Researcher: A phenylalanine near the start of the target's chain stands out at this site, alongside a helical patch bordered by aspartates. The target is a BTB domain-containing protein from Panagrolaimus, possibly just one domain of it, and the binder is a 66-residue minibinder.

Target: MSFLSATEKLFESKEDSDVTFIIDRKELHAHQLILINRSSVFKAMIKGPMAPANQIHEISDPKVTFNDFNNFLKFLYTDKCDIRNYEHAEVLLHLN

Starting binder: MLEFSKEELEMVKETYKRTGNVEALIHGLIIIAVNNGQLKSLPEPSEDDLEQAKEIVEEIKKELEQ

This is the structural model for those sequences.
């Protein structure tokens, strides 16, 4: 199994996730180590002084949909981006 | 010949203590190495670099399970 395929499997399985995002009342589970090393925004959210101790983060920005957030997380894991999967591609500027 | 700072390794150790799973740590080390300029691209680390990342994680696992 290639490294990329293994990375995609890790992302999709959500196995041993340690951070949760609530978007549109849905949960997205992820791995802190990957996020904090791929995005300064997530590093600030997860390691910053306002980070909740349980690492459950509510995303209330109405411009950020579940689909776009999920696609952005997948990009952080795989370095693969297909803008056609995004409902509001401008969100990439806010999350990156 | 991947090299990691004490702070980077502490992040990996803390993650292992929290989750107990090694696969995310292997991926995390590769990502950190890309960020540090030791690797040029994320999608395809060399077999040697991937094996070294696996060895580092195994050493961390053994240290923390003693």
């Amino acid at each position: 199994m290639s490294f990329l395929s293994a990375t995609e499997k890790l992302f999709e399985s959500k196995e041993d996730s340690d951070v949760t995002f609530i978007i549109d009342r849905k949960e997205l589970h992820a791995h802190q180590l990957i996020l904090i090393n791929r995005s300064s925004v997530f590093k600030a959210m997860i390691k910053g002084p306002m980070a909740p101790a349980n690492q459950i983060h509510e995303i209330s920005d109405p411009k950020v949909t579940f689909n776009d957030f999920n696609n952005f997380l997948k990009f952080l894991y795989t370095d693969k981006c297909d803008i056609r999967n995004y409902e509001h591609a401008e969100v990439l500027l806010h999350l990156n | 010949m991947l090299e990691f700072s004490k702070e980077e390794l502490e992040m990996v150790k803390e993650t292992y203590k929290r989750t107990g799973n090694v696969e995310a740590l292997i991926h995390g080390l590769i990502i950190i190495a890309v960020n540090n300029g030791q690797l040029k691209s994320l999608p395809e680390p060399s077999e040697d670099d991937l094996e070294q990342a696996k060895e580092i994680v195994e050493e961390i696992k053994k240290e923390l399970e003693q």

Modeller: Every structure and outcome here comes from prediction, with no binding measurements behind it.

Researcher: The first design changes I to T at position 31 and I to Q at position 32, in the binder's second helix. I31 rests against target I34, N37 and R38, and I32 against N37. Is the pair neutral for binding?

Modeller: No, it is predicted to be very detrimental, leaving no reliable bound arrangement. Losing hydrophobic surface may be the cause, though neither change can be blamed individually.

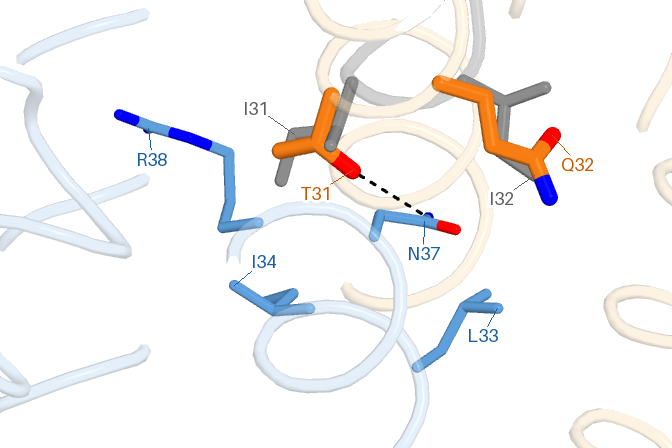
I to T at position 31 and I to Q at position 32 near target I34, N37 and R38, with old side chains gray, new ones orange and target residues blue. Here and below, any dashes link polar atoms that lie close in one sampled model; some don't hold up in repeat predictions, and the text doesn't count them.

Researcher: Binder N35, in the same helix, hydrogen-bonds to the backbone of target N37. Could N to K at position 35 weaken the interaction?

Modeller: Unlikely; it is predicted to strengthen it, so this becomes the baseline. The lysine hydrogen-bonds to N37, and binder M11 gains contact with target L33. Those contacts may offset the like charge of nearby target K43.

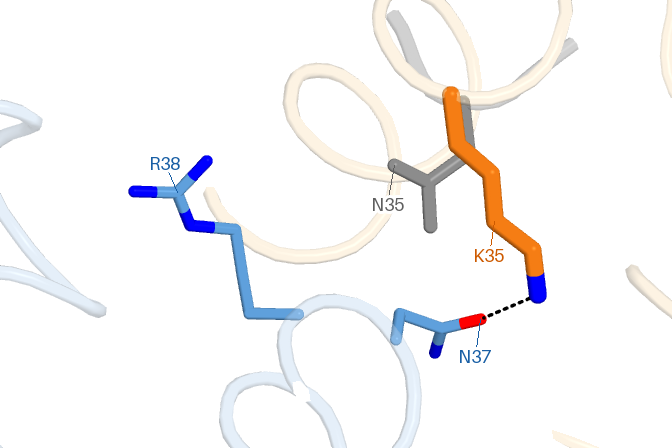
N to K at position 35, beside target N37 and R38.

Researcher: R18, in the binder's first helix, lies against target D18 and forms a salt bridge with it. Is binding likely to be reinforced by R to T at position 18?

Modeller: No, in the prediction it is severely undermined. Threonine hardly reaches D18, and a new hydrogen bond from binder N21 to the target's E15 backbone does not compensate. Arginine's length and positive charge both seem valuable here.

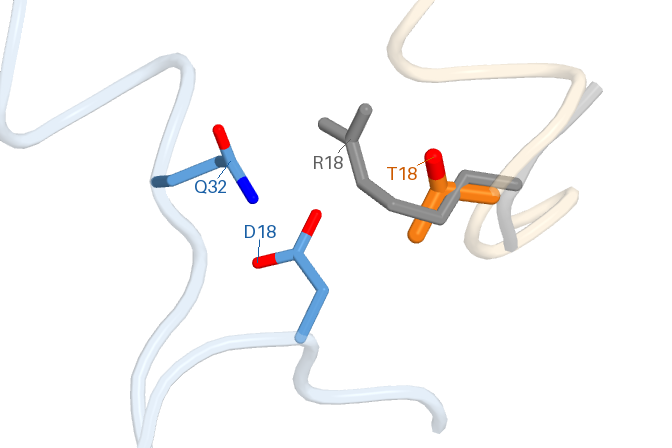
R to T at position 18, with target D18 and Q32.

Researcher: Neighbouring binder T19 also touches target D18. Would T to K at position 19 raise or lower binding?

Modeller: Neither; predicted binding is about unchanged, and the baseline stays. Lysine lies against target D16 and D18 without forming a salt bridge, which may be why its charge brings no benefit.

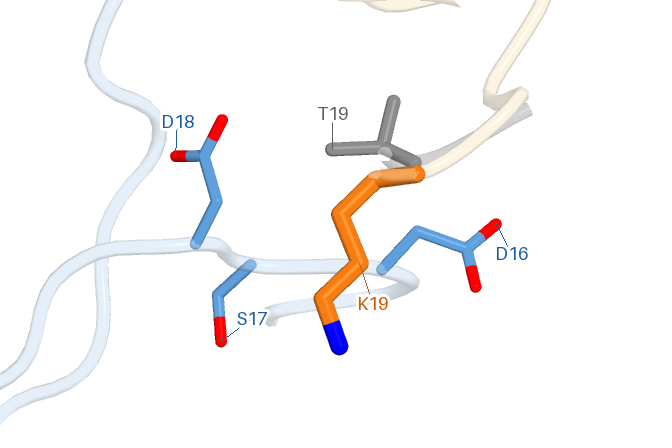
T to K at position 19, with target D16, S17 and D18.

Researcher: Binder loop residue E44 only grazes target L4. Is E to A at position 44 an improvement?

Modeller: No, a predicted step backward. Alanine makes no lasting target contact. Binder L42 loses target R38 and gains T78, while binder P43 gains D79, so the loop may settle less favorably.

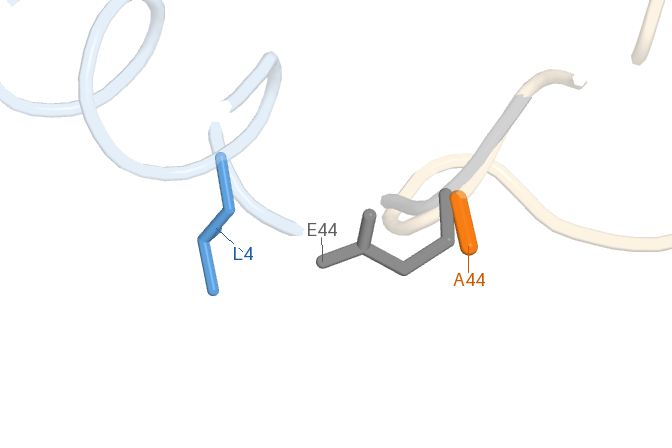
E to A at position 44, near target L4.

Researcher: L25, in the binder's second helix, scarcely meets target L33. Is L to F at position 25 neutral?

Modeller: No, it is predicted to be highly detrimental, with no dependable placement on the target. The contacts do not explain this, though a ring could crowd the binder's own helices.

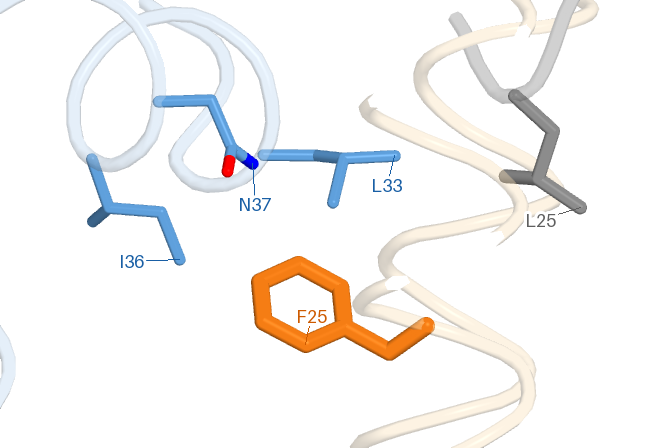
L to F at position 25, overlaid on the baseline's pose, with target L33, I36 and N37.

Researcher: E23, in that helix too, just brushes target A6 and L10. Could E to M at position 23 weaken binding?

Modeller: Yes, the prediction is weaker. Methionine settles against A6, but binder H27 loses A6 and its hydrogen bond to the T7 backbone, gaining target I34 and a bond to the Y77 backbone. Binder T19 also picks up target D16. With gains and losses mixed, the cause is unclear.

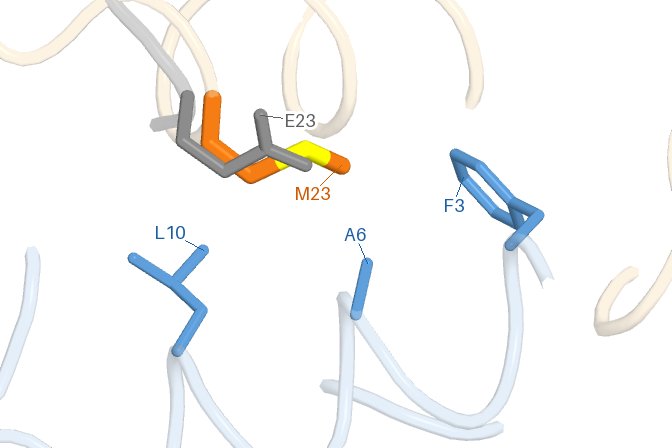
E to M at position 23, with target F3, A6 and L10.

Researcher: Binder loop residue L42 sits against target R38 and D79. Is the interaction likely to be reinforced by L to F at position 42?

Modeller: Yes, the prediction has it reinforced, making this the baseline. Phenylalanine keeps both contacts and adds target Y77 and T78, while binder T19 gains D16. The broad ring probably fills this corner more fully.

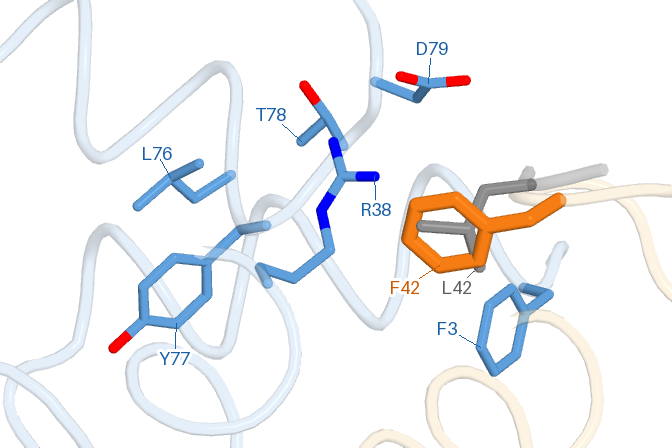
L to F at position 42, with target R38, Y77, T78 and D79.

Researcher: With that ring touching target R38, Y77, T78 and D79, would F to I at position 42 raise or lower binding?

Modeller: Lower it, according to the prediction. Like leucine, isoleucine reaches only R38 and D79, and binder T19 loses D16. Hydrophobicity alone seems insufficient without the ring's size and shape.

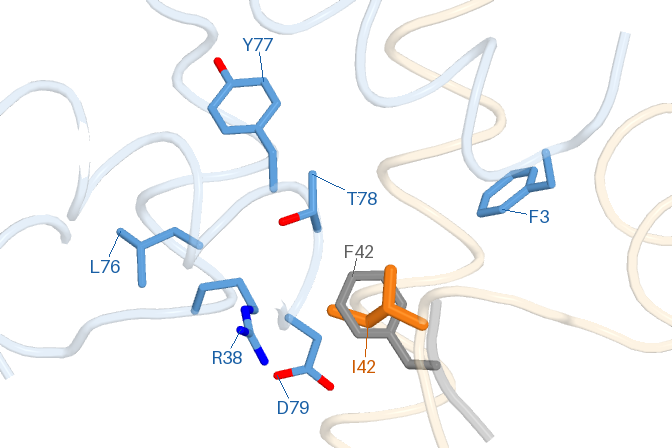
F to I at position 42, with target R38, Y77, T78 and D79.

Researcher: Next door, binder P43 touches target F3, L4 and D79. Is P to Y at position 43 an improvement?

Modeller: No, it is predicted to be on par, so proline stays. Tyrosine retains only D79, suggesting that the other two contacts contribute little.

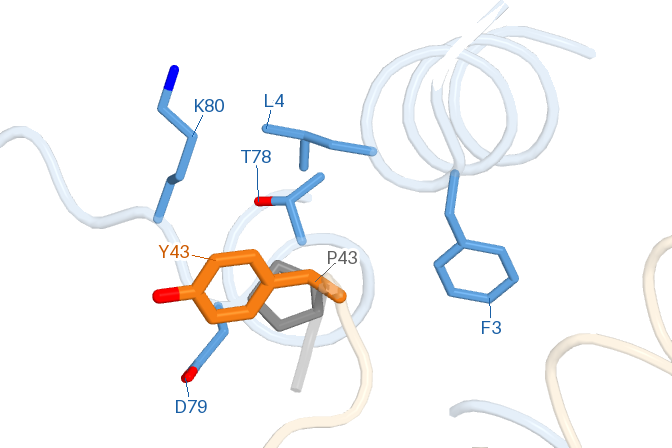
P to Y at position 43, with target F3, L4 and D79.

Researcher: Take L to Y at position 25 with K to Q at position 35. Binder L25 grazes target L33, and K35 hydrogen-bonds to target N37. Is the combination neutral?

Modeller: No, it is predicted to be strongly detrimental, and the complex becomes uncertain. The earlier phenylalanine result casts suspicion on the ring at 25, but glutamine may contribute too.

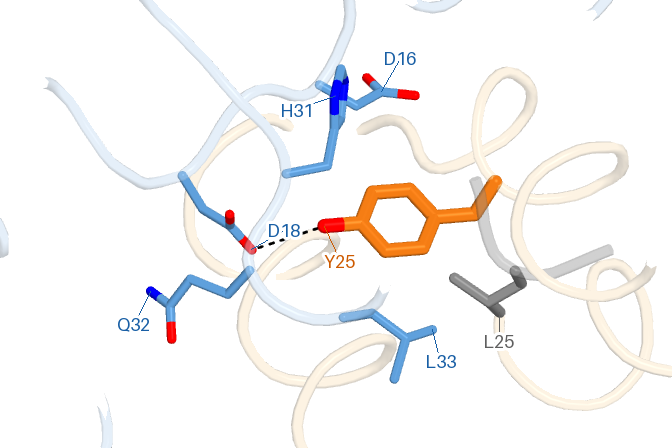
L to Y at position 25, with target H31, Q32 and L33.

Researcher: In the binder's second helix, A24 currently touches target L10, and I30 touches target F3. Could A to G at position 24 with I to T at position 30 weaken binding?

Modeller: Yes, greatly, in the prediction; no convincing docked structure emerges. Both changes remove nonpolar surface, and glycine can destabilize a helix, but their effects cannot be separated.

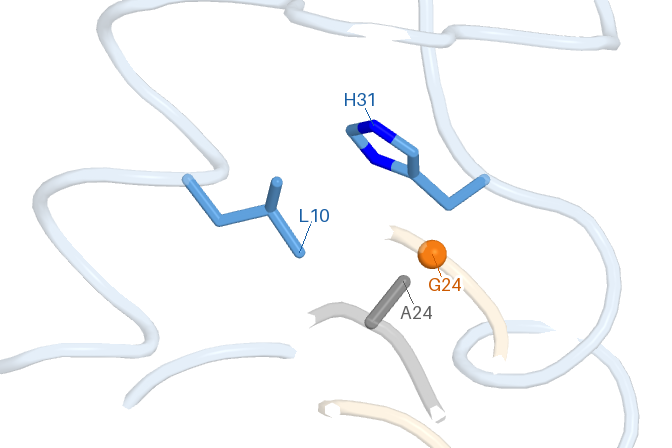
A to G at position 24, with target L10 and H31.

Researcher: Consider A to L at position 24 with K to N at position 35. Binder A24 contacts target L10, and K35 bonds to target N37. Is binding likely to be reinforced?

Modeller: Yes, it is predicted to be, and both changes enter the baseline. Leucine reaches target H31 and I34, while the restored asparagine only skims N37. Binder N21 gains a hydrogen bond to target D16, though M11 loses target L33 and T19 loses D18. Better filling at 24 is plausible, since lysine earlier beat asparagine, but leucine is not tested alone.

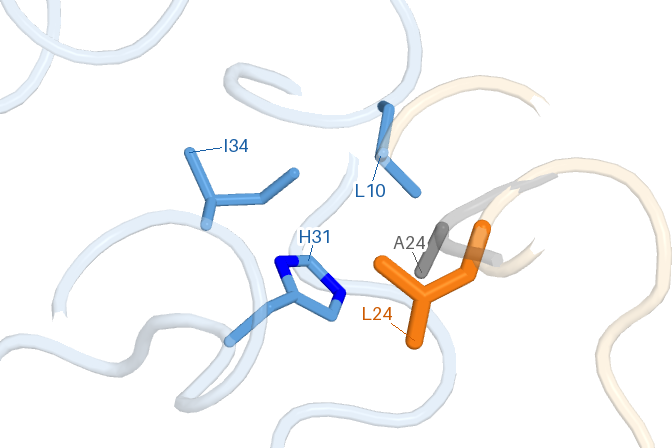
A to L at position 24, with target L10, H31 and I34.

Researcher: L50, in the binder's third helix, leans on target F3. Would L to I at position 50 raise or lower binding?

Modeller: Neither; expected binding is similar, and leucine stays. Isoleucine also touches F3, so either shape seems adequate.

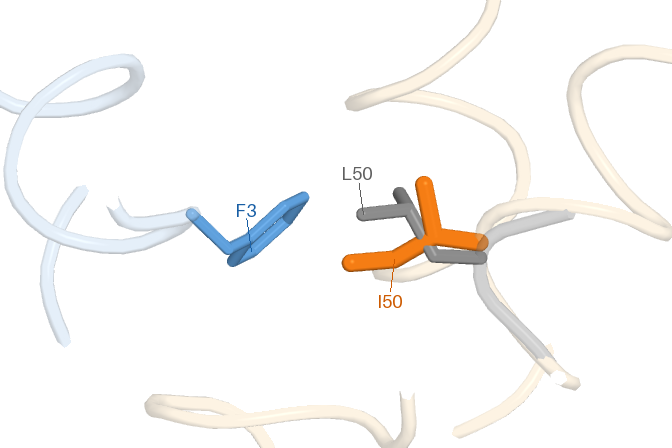
L to I at position 50, beside target F3.

Researcher: Binder L24 lies against target H31 and I34. Is L to F at position 24 an improvement?

Modeller: No, a large predicted step backward. The ring adds target L10 and L33, but binder V12 loses L33, N21 loses its packing against D16, and L50 loses F3. The extra bulk may lever the rest of the binder out of position.

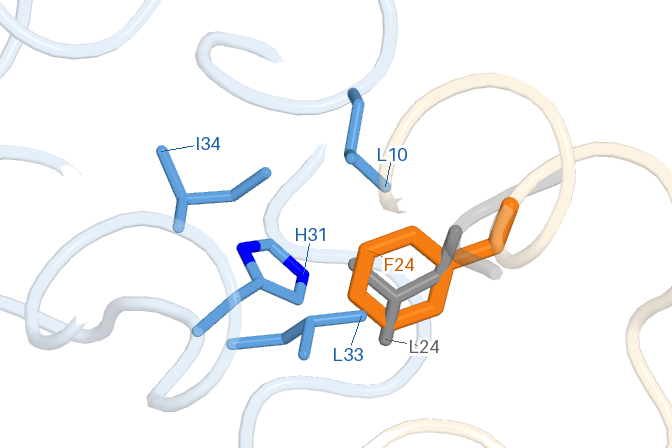
L to F at position 24, with target L10, H31, L33 and I34.

Researcher: T15, in the binder's first helix, rests on target L33. Is T to S at position 15 neutral?

Modeller: No, it is predicted to be beneficial and is kept. Serine still touches L33. Binder M11 regains L33, T19 regains D18 and L24 adds L10, while V12 loses L33 and H27 loses A6. Removing a methyl group may let the helices sit more comfortably on the target.

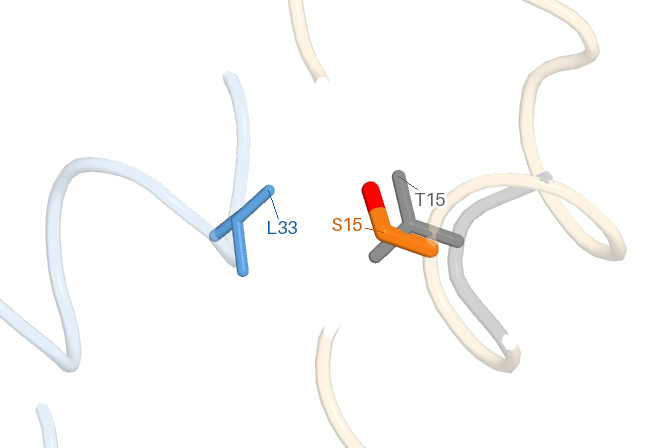
T to S at position 15, beside target L33.

Researcher: Which design is best overall?

Modeller: That last one, with a confidently modelled interface and far better predicted binding than the start. It carries T to S at position 15, A to L at position 24 and L to F at position 42, with position 35 back at asparagine.

Final binder: MLEFSKEELEMVKESYKRTGNVELLIHGLIIIAVNNGQLKSFPEPSEDDLEQAKEIVEEIKKELEQ

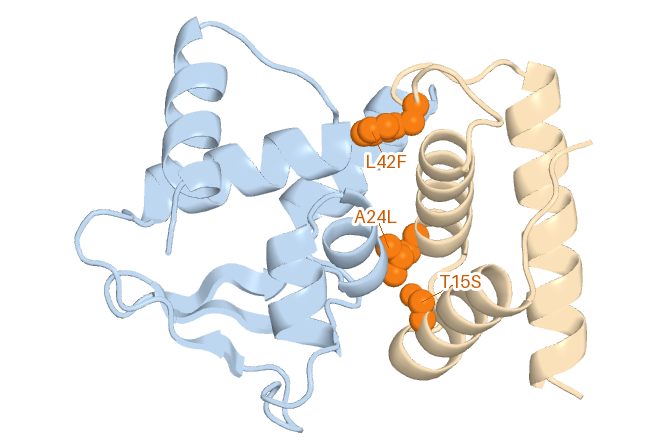
The final complex, with the target pale blue, the binder pale orange and side chains that differ from the start as orange spheres.

Researcher: What does this target want from a binder?

Modeller: The predictions favor arginine at binder position 18 to pair with target D18, and phenylalanine at 42 against target R38, Y77, T78 and D79. Around target L10, H31, L33 and I34, they favor a medium-sized hydrophobic residue such as leucine at 24, with a small serine at 15 beside L33.

Binder H27, I30, P45 and L50 surround target F3, while I31 and I32 cover the stretch around target N37. Binder N21, H27 and N35 supply hydrogen bonds. Of these, only 35 and 50 are varied alone, and both appear to allow some choice.

The predictions argue against aromatic rings at 24 or 25, against replacing the glutamates at 23 and 44 with the nonpolar residues tried, and, from paired changes only, against making positions 30 to 32 polar.